# Minibinder substitutions against a MarR family regulator

The target is a DNA-binding transcriptional regulator of the MarR family from Eubacteriales.

Target sequence: MADIQDDRKLEETITRELFTSFSNVRKLMGKVHSNRVLHPAEFMMLGAIHHGGGKCGEDKGEDCAPGVSISELCKRAHSTKSATSKMLKGLEEKDYIKRITDTRDRRVVYITLTETGNEIIQDSTKRIHEFMEKTIQKMGEEEARNLIHTLNRLYDAMQEVTKESDESSTL

Starting binder: SSSRLSKKERRMVVLLFFFILFLGELGERLERARERDDEDEAEEIREEARIFFSLFDSFFKEILS

Structure prediction before any mutation:
Amino acid sequence: MADIQDDRKLEETITRELFTSFSNVRKLMGKVHSNRVLHPAEFMMLGAIHHGGGKCGEDKGEDCAPGVSISELCKRAHSTKSATSKMLKGLEEKDYIKRITDTRDRRVVYITLTETGNEIIQDSTKRIHEFMEKTIQKMGEEEARNLIHTLNRLYDAMQEVTKESDESSTL
Amino acid sequence: SSSRLSKKERRMVVLLFFFILFLGELGERLERARERDDEDEAEEIREEARIFFSLFDSFFKEILS
């Protein structure tokens, strides 16, 4: 009886402390990124456009697409053309992307980054990398490795719980 | 010098950074929409989340391959 209540109280305390710690980390991350003009989903969309396009200057012997088709972006985003196009319109208004319509098939629209769009991606990525490198340096290599090991232990524990949740007993 | 991250680790760090940031924003934005009883705004937020998590998963798989 008393031991069960003590265990439950300890688990509730640990859970509360864990959420508090994550919340503090998230708040600091918000300050580093700060509310420029990009929501995280918009950053991901720019990344998808960047990764999928920009190959024409490297290939001289073959035709290459002038950018990423809206169809391809919808597939990667598992989203409707309406929702995807709405986000792309916002990015176009910010001058981060531009649209290229195929004159032979007006249903095909290609998307590519503007110079400003490329700069935003590179600047954001650089700031995040520098912030995290400095953070790890201040923690020290040993403590950073301890964090990684603890996260791996957390993964193992979660995996065990999922196996126990398998009600269809293995025979 | 001794803290240089590999290329895979750098890309993973950026993905995790935005995952944590978005998750916090998502919760706050959905709660505000619920308090206003604004189902249209809530649906827009859910559509944005679908885009984010789908692209996140795509990049995550790409890095691990």

All structures and changes in binding described here are computed predictions rather than measurements.

## The central hydrophobic contacts

The mutant L15R/R29P/R50S/I51K ranks far worse than the starting design, which is the first baseline. In that design, L15 rests on target M44, R50 on target H78 and S79, and I51 on target A77, S79 and M87, while R29 only grazes target H39. The mutant cannot be placed reliably. Charges at two nonpolar contacts and a proline within helix 1 are all plausible causes.

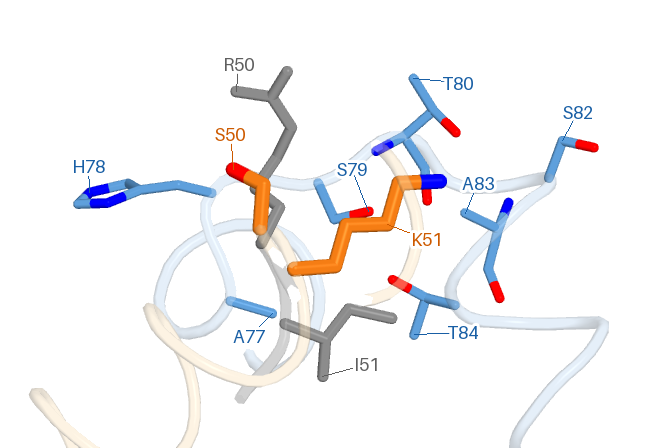
I51K and R50S, laid onto the baseline pose near target A77, H78 and S79, with old side chains gray, new ones orange and target residues blue. Throughout, dashed lines are the polar contacts of just the one model drawn; a bond that most other predictions lack is treated as absent in the text.

F52L/L55K is also computed to be highly unfavorable. On helix 2, the baseline's F52 covers target P40, A41 and M44, and L55 nestles among target M44, M45, A48, R76 and A77. No dependable binding mode emerges, perhaps because lysine brings a charge into a largely hydrophobic hollow.

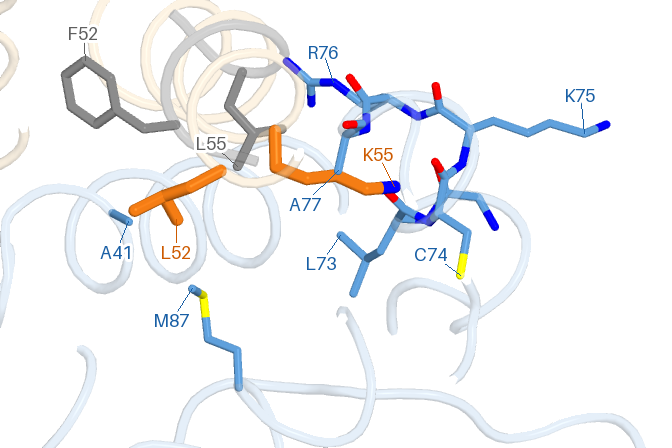
L55K and F52L, laid onto the baseline pose near target A41, R76 and A77.

S2H/V14F/F17M/L55W ranks far below the baseline. S2 has no lasting partner to begin with, but V14 meets target F43, T125 and I128, and F17 meets target M29, V32, H33 and I128. The mutant's pose is uncertain. Large rings at 14 and 55 may crowd sites that accommodate smaller side chains.

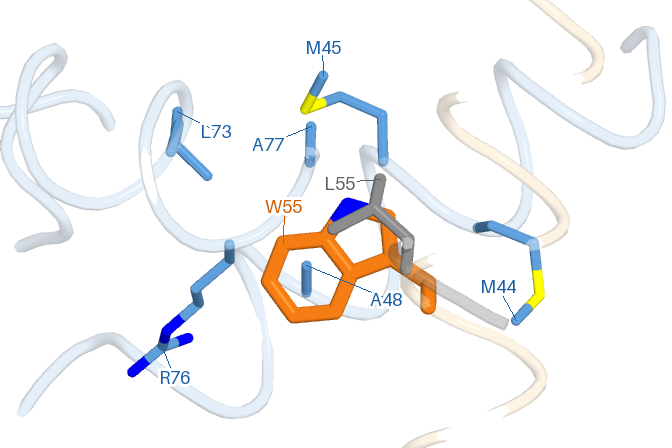
L55W among target M44, M45, A48, R76 and A77.

With E28T/I51R, the design ranks worse. T28 loses the salt bridge that E28 makes with target R26. R51 still lies against target A77 and S79, and hydrogen-bonds to the latter, but gives up target M87. Binder S54 gains a hydrogen bond to target H78, while L21, E25 and L55 lose contacts. The added polar bonds apparently do not repay these losses.

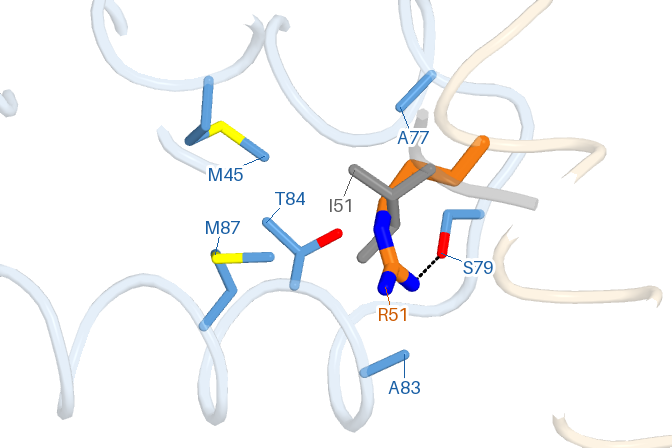
I51R beside target A77, S79 and M87.

F18G/F52I/L55F is computed to be unfavorable. The baseline's F18 sits against target H33, P40, F43 and I128, a surface that glycine would leave uncovered, and the other substitutions reshape the packing around target M44. With the mutant's placement unresolved, their effects cannot be separated.

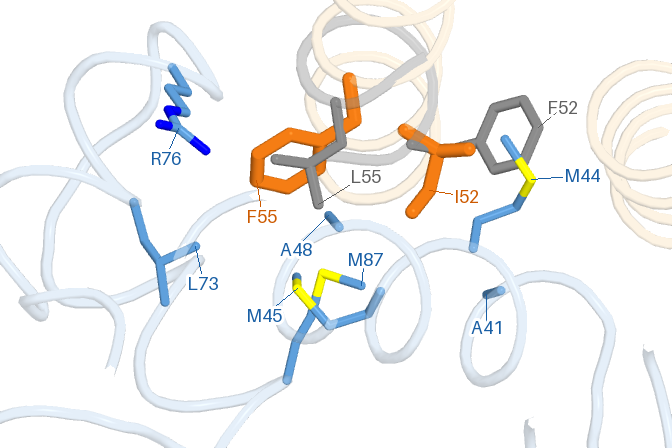
L55F and F52I near target A41, M44, M45 and A48.

L15K/E47R/I51L ranks much worse, so the starting design remains the baseline. The mutant again puts a charge at the position facing target M44, reverses the charge beside target A83 and alters the branching at 51. No reliable pose shows which change matters most.

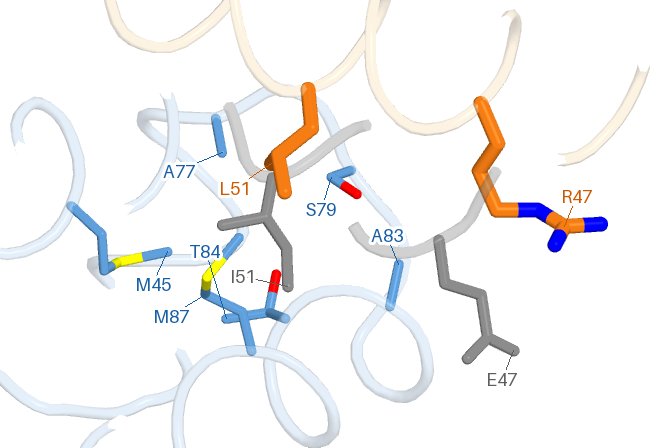
I51L and E47R near target A77, S79, A83 and M87.

## Both helices and their polar edges

F18I/G24W/E47D is computed to be favorable and becomes the baseline. I18 keeps target P40, F43 and I128, exchanging target H33 for M44. Where G24 scarcely reaches target R26, W24 spreads over target F19, F22, S23 and R26. D47 stays against target A83. The added surface under the tryptophan is a likely contributor, although no mutant tests it alone.

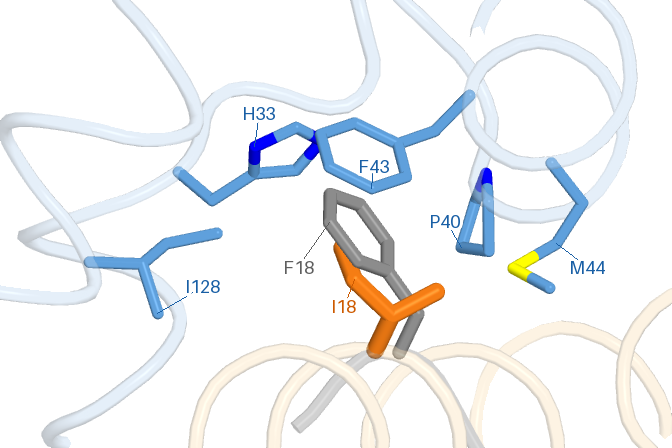
F18I among target H33, P40, F43, M44 and I128.

E25Q/E44D/L55P/F56L ranks far worse than this new baseline, in which E25 hydrogen-bonds to target H39, E44 pairs with target K86, and F56 touches target M44. The mutant has no trustworthy pose. Proline is the chief suspect, since it would distort helix 2 while removing the extensive packing of L55.

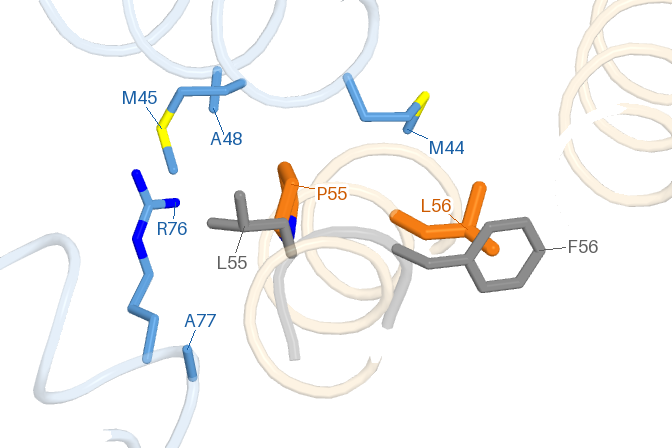
L55P and F56L near target M44, M45, A48, R76 and A77.

G27Q/E44D leaves the ranking essentially unchanged and is not carried forward. Q27 brushes target R26, and the shorter D44 preserves the salt bridge with target K86. Either acid seems able to serve at 44, making E44D an unlikely explanation for the preceding result.

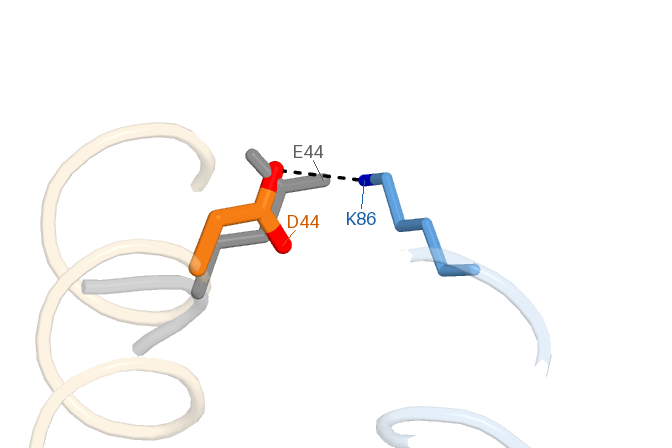
E44D beside target K86.

## Helix 1 around positions 17 and 25

S2A/L5I/F17H/D47V ranks worse. Position 2 stays free of the target, I5 loses the contact of L5 with target I136, and V47 only skims target S79 and A83. H17 hydrogen-bonds to the backbone of target M29 but relinquishes target H33, F131 and M132, all touched by F17 in this baseline. A smaller, more polar ring may cover this mostly hydrophobic site less well.

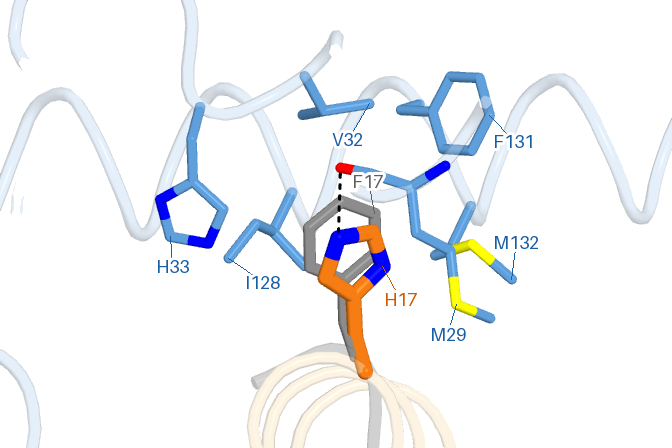
F17H among target M29, V32, H33, I128, F131 and M132.

The pair L5I/E25R is likewise computed to be unfavorable. I5 again leaves target I136. R25 lacks the glutamate's hydrogen bond to target H39 and only lightly meets that residue and target P40, while binder F17 slips off target V32. Both substitutions lose contacts, so either could be responsible.

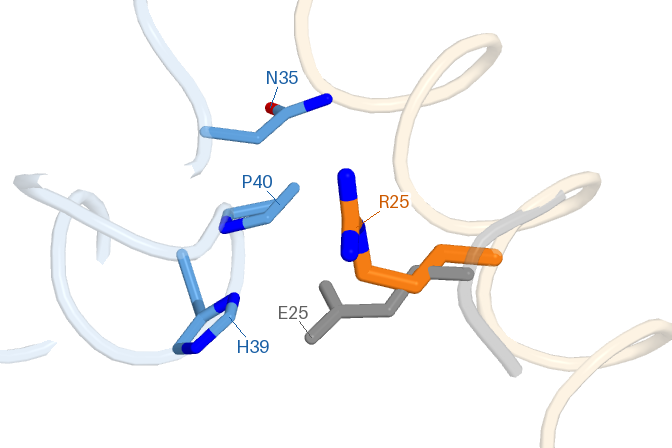
E25R near target N35, H39 and P40.

V14A/F17W/E25D/E44R ranks worse than the baseline. A14 touches target M132 instead of F43 and I128, and W17 gains target T135 at the expense of target V32, H33 and I128. D25 keeps the hydrogen bond to target H39, but R44 cannot pair with the like-charged target K86. Binder L15 and I18 also lose target M44, suggesting a loosened core despite new contacts from R4 and W24.

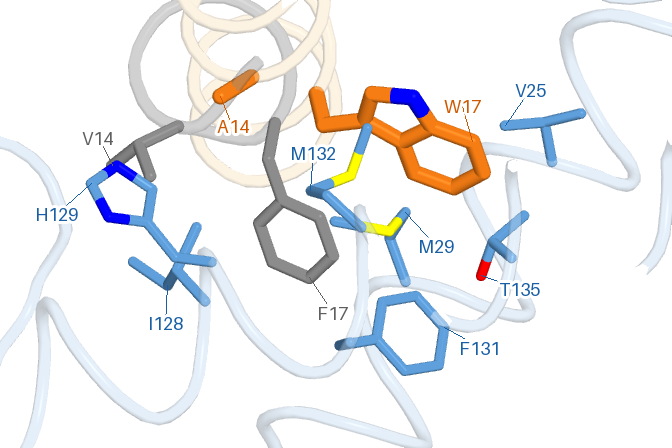
F17W and V14A near target M29, I128, F131, M132 and T135.

F17Y/F22Y/E25M/L64R ranks better and is adopted as the baseline. Y17 retains most of the phenylalanine's packing, trades target V32 for V37 and hydrogen-bonds to target H33. Binder Y22 adds target H39 to its contact with target P40, and M25 lies across target S34, H39 and P40, so a hydrogen bond at 25 appears dispensable. R64 just reaches target N152, Y155 and D156. Broader coverage around target H39 and P40 may contribute, but the credit belongs to the set.

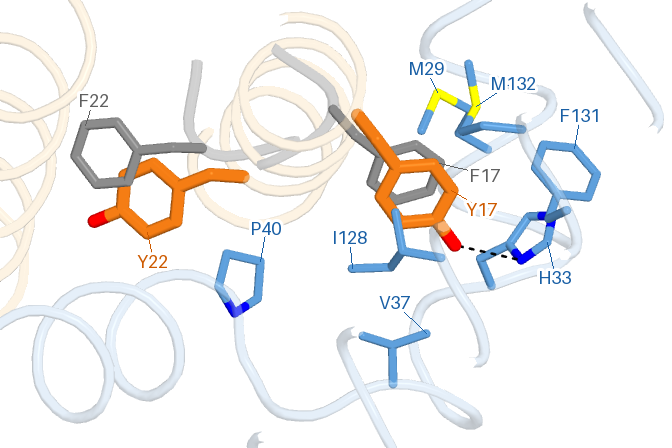
F17Y and F22Y near target M29, H33, V37, P40 and I128.

## The terminal regions and nearby helical sites

F19L/Y22E/F59W/E62Y is computed to be strongly unfavorable. Binder position 19 stays off the target, and E22 keeps target P40 but loses target H39. Although larger than F59, W59 holds only target M44 and H51, leaving target G47, A48 and R76. Y62 forfeits the salt bridge from E62 to target R76. Poorer fit and lost charge pairing near the end of helix 2 could account for much of the decline.

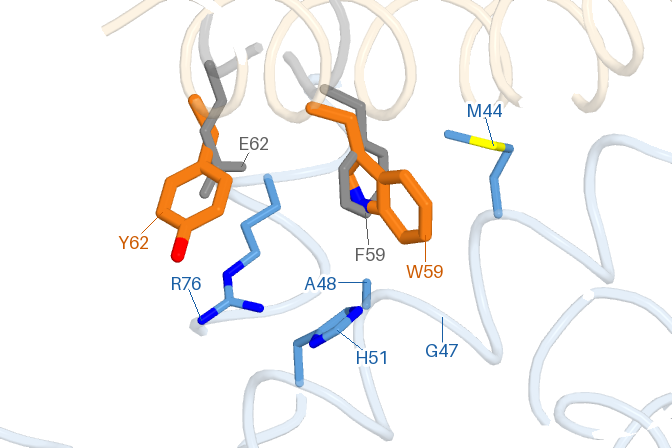
F59W and E62Y near target M44, G47, A48, H51 and R76.

S2F/V13L ranks better, and both substitutions pass into the baseline. By now S2 hydrogen-bonds to target E133. F2 bonds to that residue through its backbone and also lies against target H129, M132, E133 and I136. L13 keeps target M132 and exchanges target I136 for I148, while binder S1 and S3 gain hydrogen bonds. The ring probably helps anchor the N-terminal loop, though L13 may share in the gain.

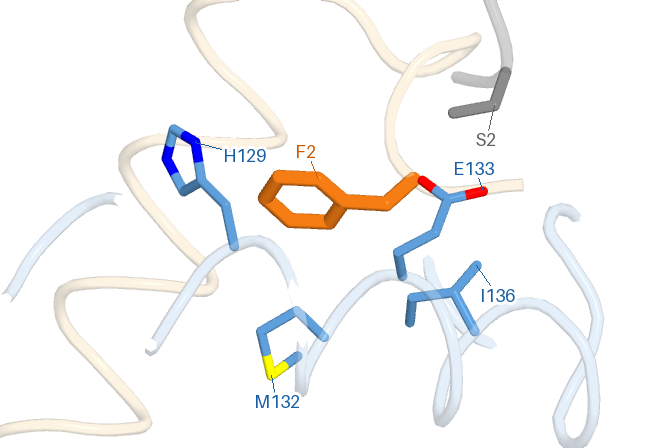
S2F near target H129, M132, E133 and I136, with the old binder laid onto the new pose.

R10Q/G27Q/A42L/S58E is computed to be favorable and is retained. Q10 grazes target H129, Q27 hydrogen-bonds to target R26, and L42 makes no lasting target contact. E58 replaces the serine's hydrogen bond to target R76 with a salt bridge, while binder E62 loses its own bridge to that arginine. Because the charge pair moves, and G27Q earlier belonged to a neutral mutant, the contacts do not clearly explain the improvement.

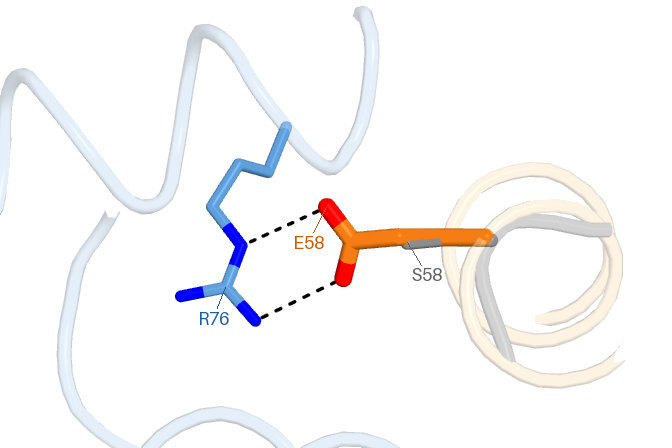
S58E beside target R76.

## The complete interface

This last baseline is the best design overall and ranks far better than the start, with a confidently predicted interface. It carries S2F, R10Q, V13L, F17Y, F18I, F22Y, G24W, E25M, G27Q, A42L, E47D, S58E and L64R.

Final binder: SFSRLSKKEQRMLVLLYIFILYLWMLQERLERARERDDEDELEEIRDEARIFFSLFDEFFKEIRS

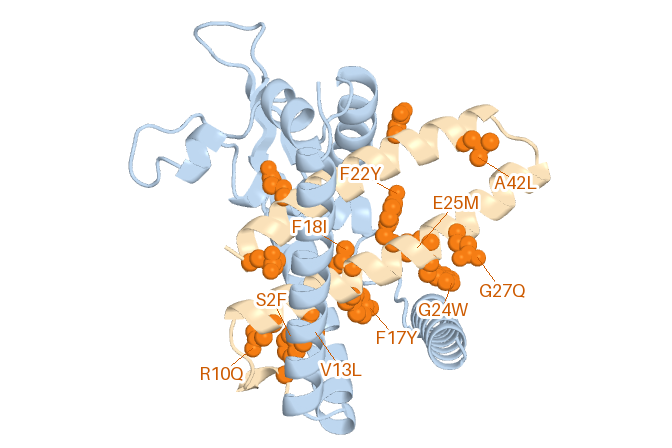
The final complex, with the target pale blue, the binder pale orange and side chains that differ from the start as orange spheres.

The predictions favor a hydrophobic core around target P40, M44, M45, A48 and M87, supplied by binder L15, I18, I51, F52, L55, F56 and F59. Every mutant altering 15, 51 or 55 ranks worse, even with conservative replacements, although each also carries other substitutions.

Along helix 1, they favor valine at 14 against target I128, tyrosine or phenylalanine at 17 between target M29 and F131, and tryptophan at 24 over target R26 to H33. Binder Y22 and M25 cover target H39 and P40. The hydrogen bond from Y17 to target H33 is absent from the final model, so packing seems the more durable role of that ring.

At the margins, the favored features are a phenylalanine at 2 beside target M132 and I136, leucine at 13 toward target I148, and complementary charges: binder E9 with target R145, E58 with target R76, and R64 with target D156. The predictions argue against charges in the hydrophobic core, proline within the helices, tryptophan at 17, 55 or 59, and a positive residue facing target K86.